Substitutions in a minibinder designed against a DUF3347 protein

The target is a DUF3347 domain-containing protein from Bacteroidota.

Target sequence: MKNCMKSIVVIFVFLVGLQHVNAQETVLKEVLLTTLNSVNELDLSNLKTEDLMEYNTGLTDRIYEILESDKVEKEKVEAMKILSNDTERDLTDLLGKKMHKKYVKLMEDQLKPLIKKDKTLKHLF

Starting binder sequence: MEEIIRELRRIADGIYRRILDLVEEAEETGDGEERERIMEAIRSLLAEHREVSARLRRARRAAQ

A model of the two together, with the target as the first chain:
């Protein structure tokens, strides 16, 4: 129900769907990083923005290590769930609980139209 | 200064939305040549977005 919609898991499962389009295209990796860094609507300080961008660079690398792995889809989803739990803790520490909630909401809003159109991903909302 | 920051944010957000539209188009196309053209357009927009975003960060630093 709603709990699946509140976590960064939604973003990570969307990334498995993007793998369908072009699993190893470096352009899509940069799109992911740009998405995670698209925080202009948040009122973050410049220092916090720089810290978030550095974190997201490493996060994007870890996500793509999973996507590019030889794991089957089920194992990739499980690895993404584990990464998502770690990421939620790290981002909460970095942003604080209130701002982290706003960040997740912003990411959901940005990706929601794409996810609704993709039959593979629409059941996650 | 505030006006410059607002305009750079608008430009960056517009480029980002265009990138997402192109990702959707690449997902929907079945033609490999058309997909490659779309990916190249995305690459170009990503370069523009990086440039505008760097300008935005510099402007915000100058304003603090």
């Amino acid at each position: 129900m709603k709990n699946c919609m509140k976590s960064i898991v939604v973003i990570f499962v969307f990334l498995v769907g993007l793998q369908h389009v072009n699993a190893q295209e470096t352009v899509l990796k940069e799109v992911l990083l740009t998405t995670l860094n698209s925080v202009n609507e948040l009122d973050l300080s410049n220092l916090k923005t720089e810290d978030l961008m550095e974190y997201n660079t490493g996060l994007t690398d870890r996500i793509y290590e999973i996507l590019e792995s030889d794991k089957v889809e089920k194992e990739k989803v499980e690895a993404m769930k584990i990464l998502s739990n770690d990421t939620e803790r790290d981002l909460t520490d970095l942003l604080g609980k209130k701002m982290h909630k706003k960040y997740v909401k912003l990411m959901e809003d940005q990706l929601k139209p794409l996810i609704k159109k993709d039959k593979t991903l629409k059941h996650l909302f | 200064m505030e006006e410059i920051i607002r305009e750079l944010r608008r430009i960056a957000d517009g480029i980002y939305r265009r990138i997402l539209d192109l990702v959707e188009e690449a997902e929907e196309t079945g033609d490999g040549e058309e997909r490659e053209r779309i990916m190249e357009a995305i690459r170009s927009l990503l370069a523009e977005h990086r440039e505008v975003s760097a300008r935005l960060r510099r402007a915000r630093r100058a304003a603090q």

All structures and binding effects described here are computed predictions, not experimental measurements.

Is the binder substitution R50E deleterious to binding of the target?

Prediction: No, it is about neutral. In the binder's second helix, R50 forms a salt bridge with target E30, whereas glutamate finds no steady partner. Reversing the charge makes little difference, which suggests that this bridge contributes little. The starting design remains the current lead.

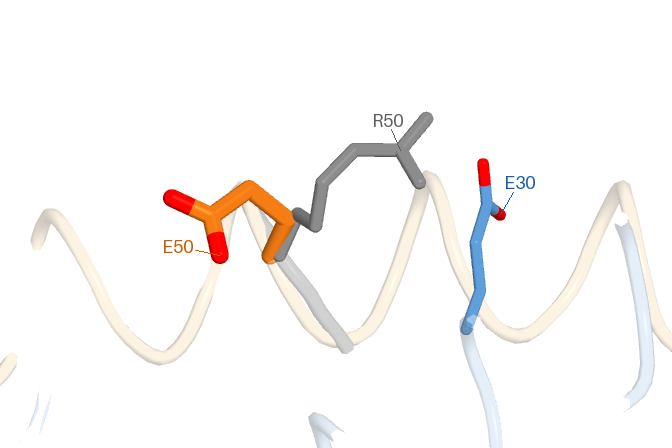
R50E beside target E30, with the old side chain in gray, the new one in orange and target residues in blue. These views use one predicted model apiece and draw its polar contacts as dashes; the text counts only contacts that most of the models share.

Would M39L, L46F and R61H leave the binder binding the target any differently from the current lead?

Prediction: Yes, far more weakly. In the lead's second helix, M39 rests against target V27 and L28, L46 against target E30 and V31, and R61 pairs with target E50. The variant cannot be placed reliably on the target, so its contacts are unknown. A bulky phenylalanine may crowd the space that suits leucine, but any of the substitutions could be responsible. None is kept.

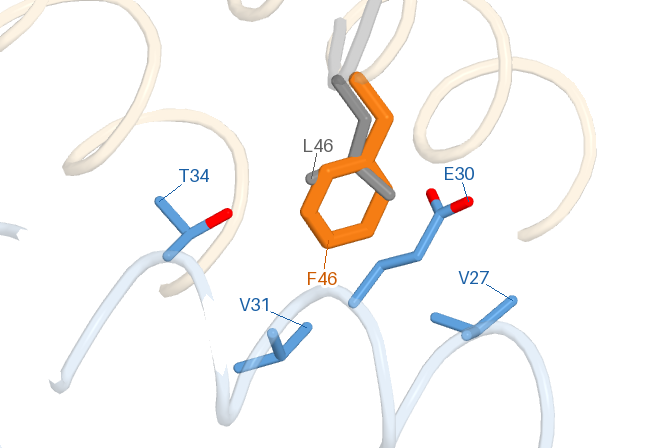
L46F with target V27, E30, V31 and T34.

Claim: the variant with M39Y, R60Q and Q64E is a better binder than the current lead. Agree or disagree?

Prediction: Agree, it is expected to bind better. Binder Y39 retains methionine's contacts with target V27 and L28 and adds target Q24, plausibly because its ring offers a broader surface. At the binder's tail, E64 turns a glancing contact with target N46 into a hydrogen bond, while Q60 only brushes that residue. Binder E27 also no longer lies close to the like charge of target D118. The credit cannot be divided, and all three substitutions carry forward.

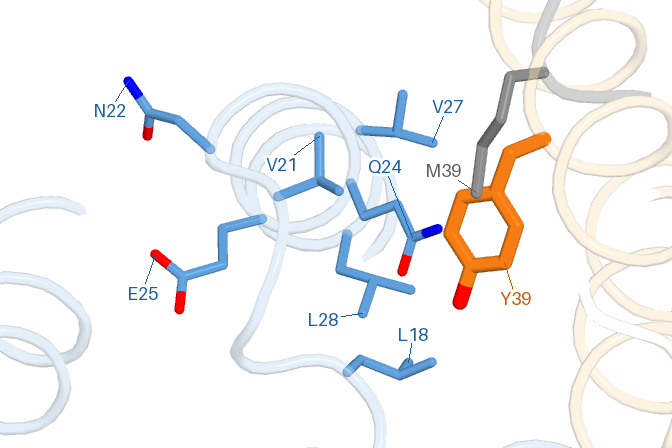
M39Y among target residues including Q24, V27 and L28.

Say whether E24Q raises binding.

Prediction: It doesn't; modelled binding is flat. E24, in the binder's first helix, forms a salt bridge with target K116. Glutamine gives up the charge but still lies against that lysine, which may be enough here. The lead keeps E24.

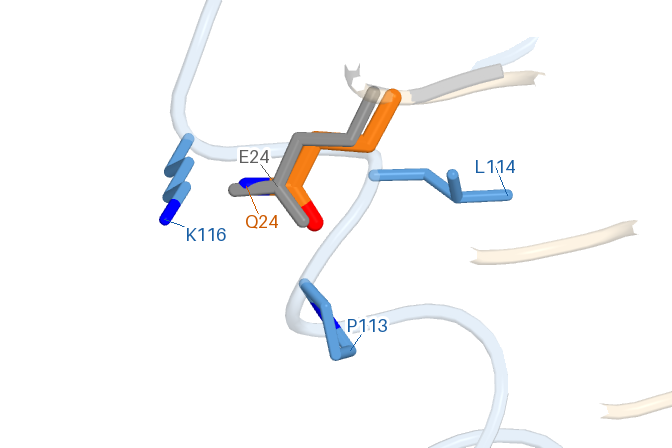
E24Q with target P113, L114 and K116.

Suppose R9K were introduced into the binder. What would happen to its binding?

Prediction: It would likely improve. Both arginine and lysine at this first-helix position are positively charged and lean on target N40. Far along the chain, binder Q60 now settles against target N46 and gains a backbone hydrogen bond with it. The local contact does not explain the improvement, though a subtle adjustment in fit might. K9 joins the lead.

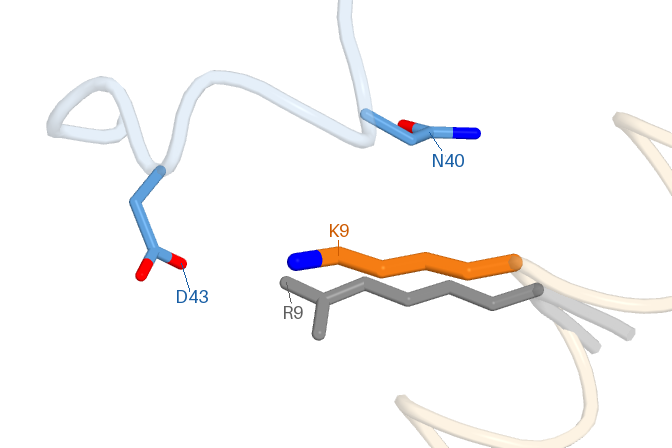
R9K with target N40 and D43.

Is D13R deleterious to binding of the target?

Prediction: Yes, it is computed to be deleterious. D13, in the binder's first helix, hydrogen-bonds to target N40, while arginine merely grazes target E41. Binder Y39 also loses its packing with target L28, and binder Q60 with target N46. A short hydrogen-bond acceptor seems to suit this spot better than a long, positive side chain. D13 stays.

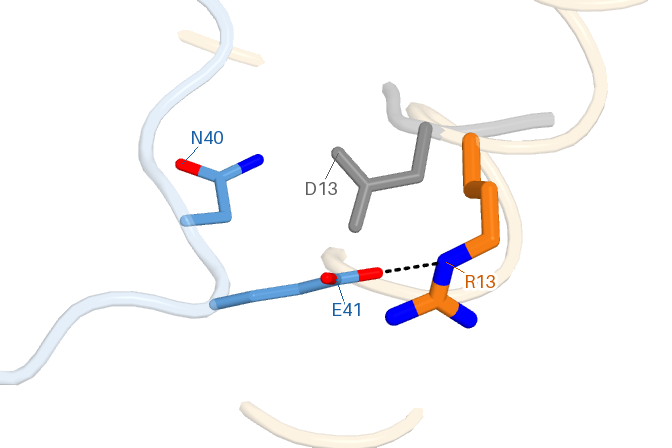
D13R with target N40 and E41.

Would D13Q, Q60T and E64Y make the binder bind any differently from the current lead?

Prediction: Yes, it is expected to bind far more weakly. Binder Q13 loses the hydrogen bond to target N40, and binder T60 and Y64 lose those to target N46. Other contacts rearrange: binder R61 no longer pairs with target E50, for instance, while binder E27 gains a hydrogen bond to target Q19. Disturbing both asparagine sites at once may explain the size of the drop. The lead is unchanged.

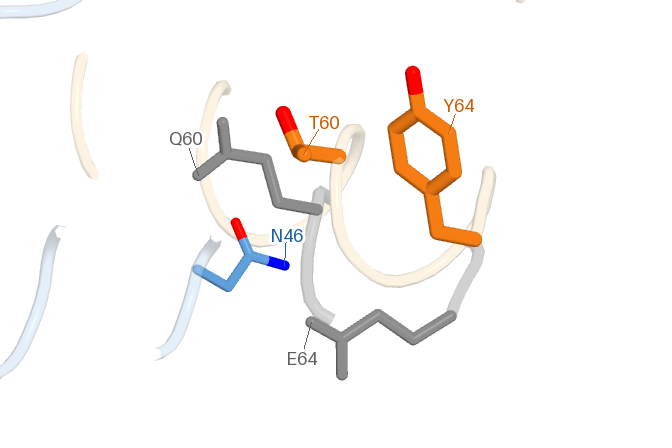
Q60T and E64Y around target N46.

Claim: the variant with K9G, E27W and R35S is a better binder than the current lead. Agree or disagree?

Prediction: Disagree; its modelled binding is worse. Lacking a side chain, binder G9 scarcely reaches target N40, and glycine also tends to destabilize helices. Binder position 27 trades target F14 and L18 for L15 and Q19, while position 35 has no steady contact either way. Glycine is a plausible cause, but its effect is not isolated. All three substitutions are dropped.

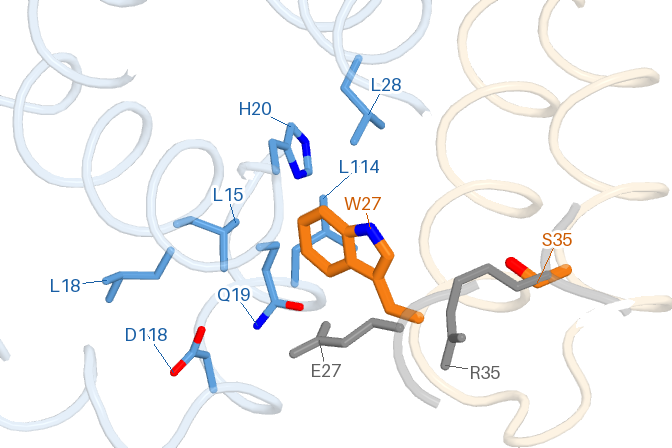
E27W and R35S with target residues including L15, L18 and Q19.

Say whether Y39E raises binding.

Prediction: It doesn't; it lowers computed binding. Binder Y39 covers target Q24, V27 and L28, whereas glutamate only skims Q24. A smaller, charged side chain is probably a poor match for the nonpolar valine and leucine that both methionine and tyrosine reach. Y39 stays.

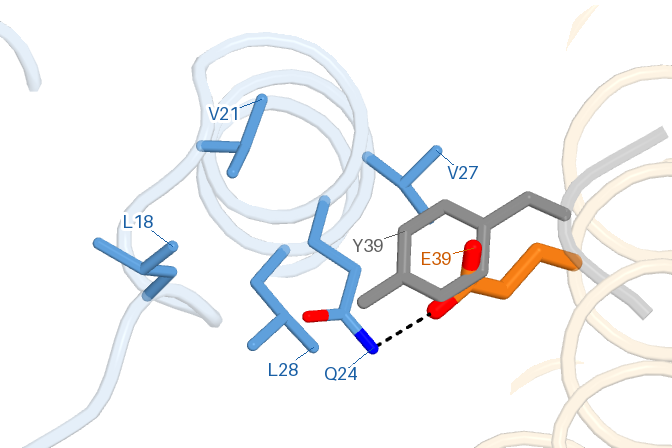
Y39E with target residues including Q24, V27 and L28.

Suppose R35E were introduced into the binder. What would happen to its binding?

Prediction: It would likely strengthen. R35, in the binder's second helix, has no steady target contact, and glutamate makes only a faint one with target Q24. Elsewhere, binder E27 gains a salt bridge with target K117. The benefit may therefore be indirect, perhaps through a change in local charge that alters how this end of the binder sits. E35 joins the lead.

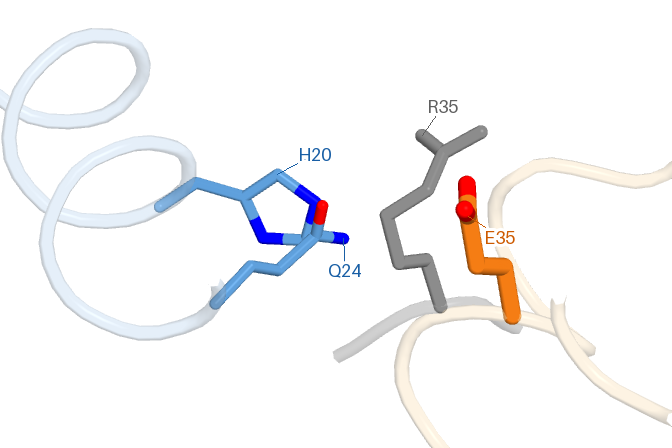
R35E with target H20 and Q24.

Is the combination of E27L, E36Q and E64D deleterious to binding of the target?

Prediction: Yes, it is expected to be deleterious. Binder L27 meets target L114 but cannot keep the salt bridge with target K117. Binder Q36 loses glutamate's hydrogen bond to target H20, while binder D64 retains the one to target N46. The binder shifts, bringing its V23 and E24 against target L114, but the added packing apparently fails to make up for the lost polar contacts. The variant is set aside.

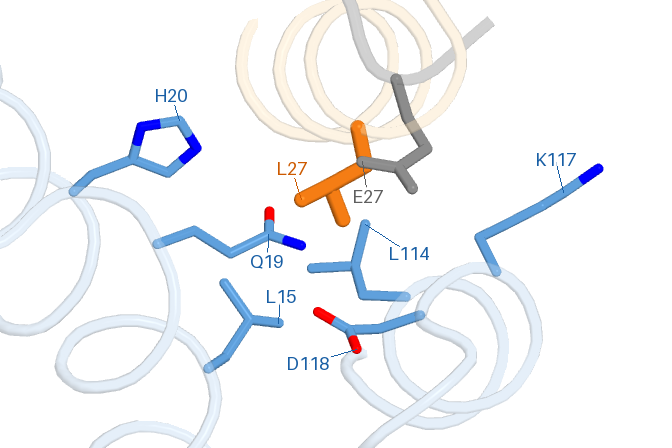
E27L with target residues including L114, K117 and D118.

Would E2Q leave the binder binding the target any differently from the current lead?

Prediction: No, essentially no differently. Position 2 lies at the start of the binder's first helix, where neither side chain engages the target steadily, so there is probably little to gain or lose. E2 is retained.

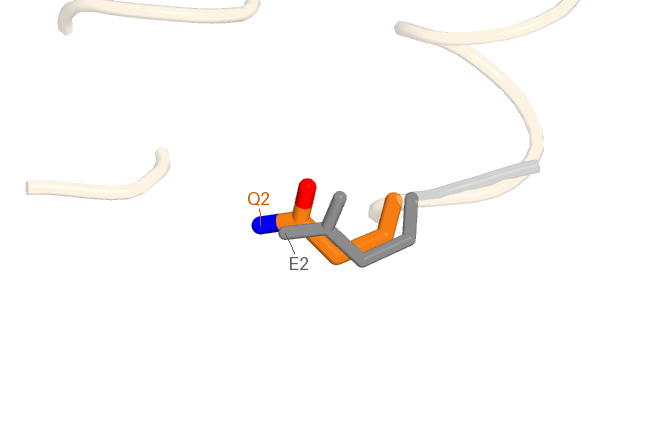
E2Q, with no target residue near enough to be drawn.

Claim: the variant with E27H, E35K and H49N is a better binder than the current lead. Agree or disagree?

Prediction: Disagree; it is computed to bind far worse. Binder H27 lies against target L18 in place of the salt bridge with target K117, which now pairs with binder E24. Binder K35 has no steady contact, and binder N49 retains only a trace of histidine's contact with target T34. Restoring a positive charge at position 35 may undo the benefit of R35E, although the three effects cannot be separated. The lead stands.

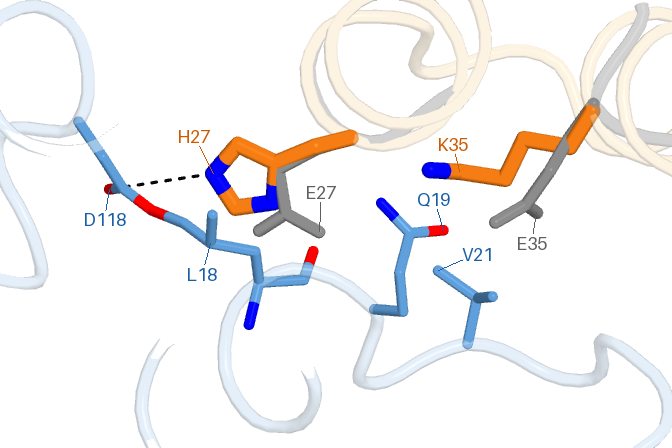
E27H and E35K with target L18, Q19, V21 and D118, the old binder superimposed on the new pose.

Say whether Y16V, H49N and R58A together raise binding.

Prediction: They do. Binder Y16 lies against target T34, T35, S38 and Q110, hydrogen-bonding to T35 and Q110, yet valine keeps only the S38 contact. Binder N49 again just brushes target T34, and position 58 has no steady contact before or after. The gain is that binder L20 now meets target Q110, perhaps using room left by the tyrosine. These contacts do not readily explain the improvement. H49N also belongs to the preceding variant, showing how little a group's outcome says about one member. All three substitutions carry forward.

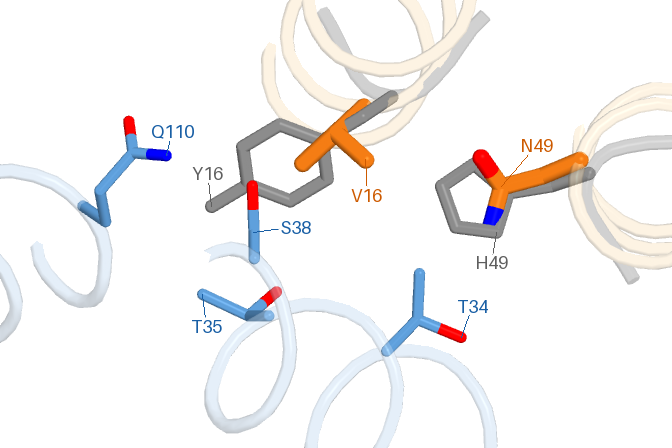
Y16V and H49N with target T34, T35, S38 and Q110.

Suppose L20N, Q60Y and R61H were introduced into the binder. What would happen to its binding?

Prediction: It would probably weaken. Binder N20 exchanges leucine's packing against target Q110 for a hydrogen bond to target T35. Binder Y60 still touches target N46, but the backbone hydrogen bond disappears, as does binder E64's hold on that residue. Position 61 makes only marginal contact either way. The loss of leucine, the loosened tail or both may be responsible. None of these substitutions is kept.

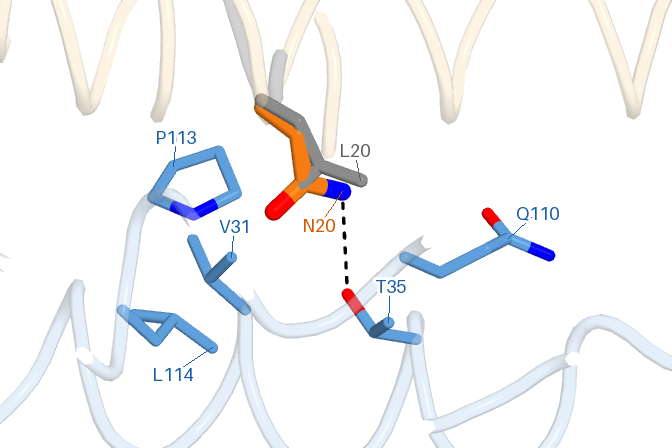
L20N with target residues including V31, T35 and Q110.

Is E64D deleterious to binding of the target?

Prediction: No, it is modelled as neutral. The shorter acid loses some packing against target N46 but preserves the hydrogen bond, which may be the more useful contact. This also suggests that the earlier decline with E27L, E36Q and E64D stems from one or both of the other substitutions. The lead keeps E64.

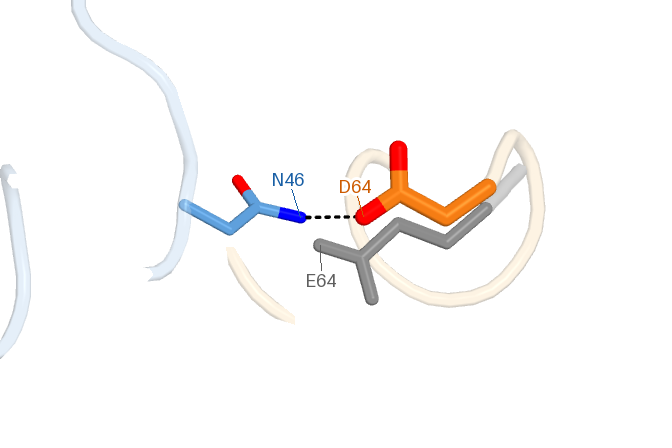
E64D beside target N46.

Would L20E, I42V and R50T make the binder bind any differently from the current lead?

Prediction: Yes, it is expected to bind more weakly. Binder E20 hydrogen-bonds to target Q110 and reaches target P113, binder V42 keeps isoleucine's contact with target V27, and binder T50 loses the salt bridge with target E30. Binder E35 gains one with target K117. Since R50E is about neutral, likelier costs are a partly buried charge at position 20 or the smaller side chain at 42, though neither is tested alone. The lead is unchanged.

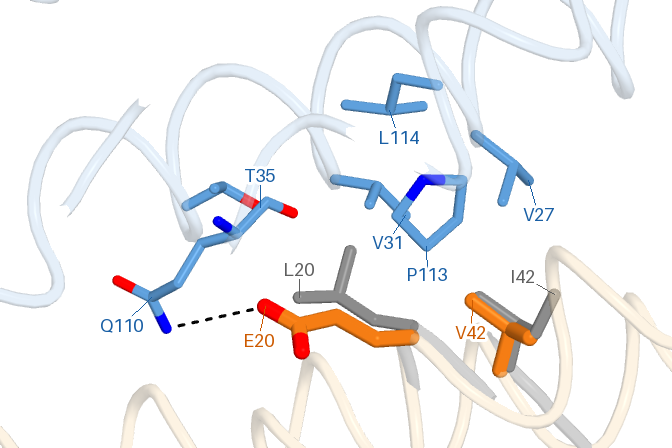
L20E and I42V with target residues including V27, Q110 and P113.

Which design comes out best overall?

Prediction: The lead carrying R9K, Y16V, R35E, M39Y, H49N, R58A, R60Q and Q64E. It is predicted to bind far better than the starting design, and its interface is modelled with confidence.

Final binder sequence: MEEIIRELKRIADGIVRRILDLVEEAEETGDGEEEERIYEAIRSLLAENREVSARLRAAQRAAE

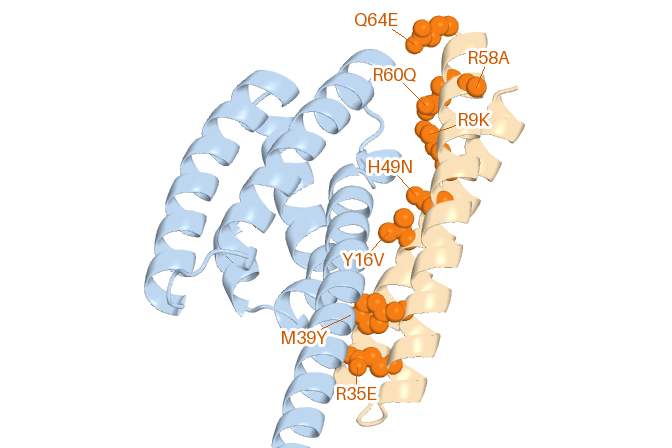
The whole final complex, with the target in pale blue, the binder in pale orange and side chains that differ from the start as orange spheres.

What does this target want from a binder?

The predictions favor a largely nonpolar face over target V27, L28 and V31, supplied by binder I19, V23, Y39, I42 and L46. Tyrosine fares better than glutamate at binder position 39. Nearby, the best design has a small valine at 16 and leucine at 20, though these positions change only in groups.

Around that face, the predictions favor well-placed polar partners: binder K9 and the short acid D13 at target N40, and binder Q60 and either acid at position 64 at target N46. They also favor glutamates at binder positions 27, 35 and 36, with E27 pairing with target K117, E36 meeting target H20, and E35 apparently helping indirectly. The salt bridges from binder E24 and R50 each appear dispensable.

The clearest things to avoid are arginine at binder position 13, glutamate at 39 and a positive charge at 35. Grouped substitutions add more tentative warnings against glycine at 9, polar residues at 20, phenylalanine at 46, replacing binder E27, and losing the hydrogen bonds to target N46.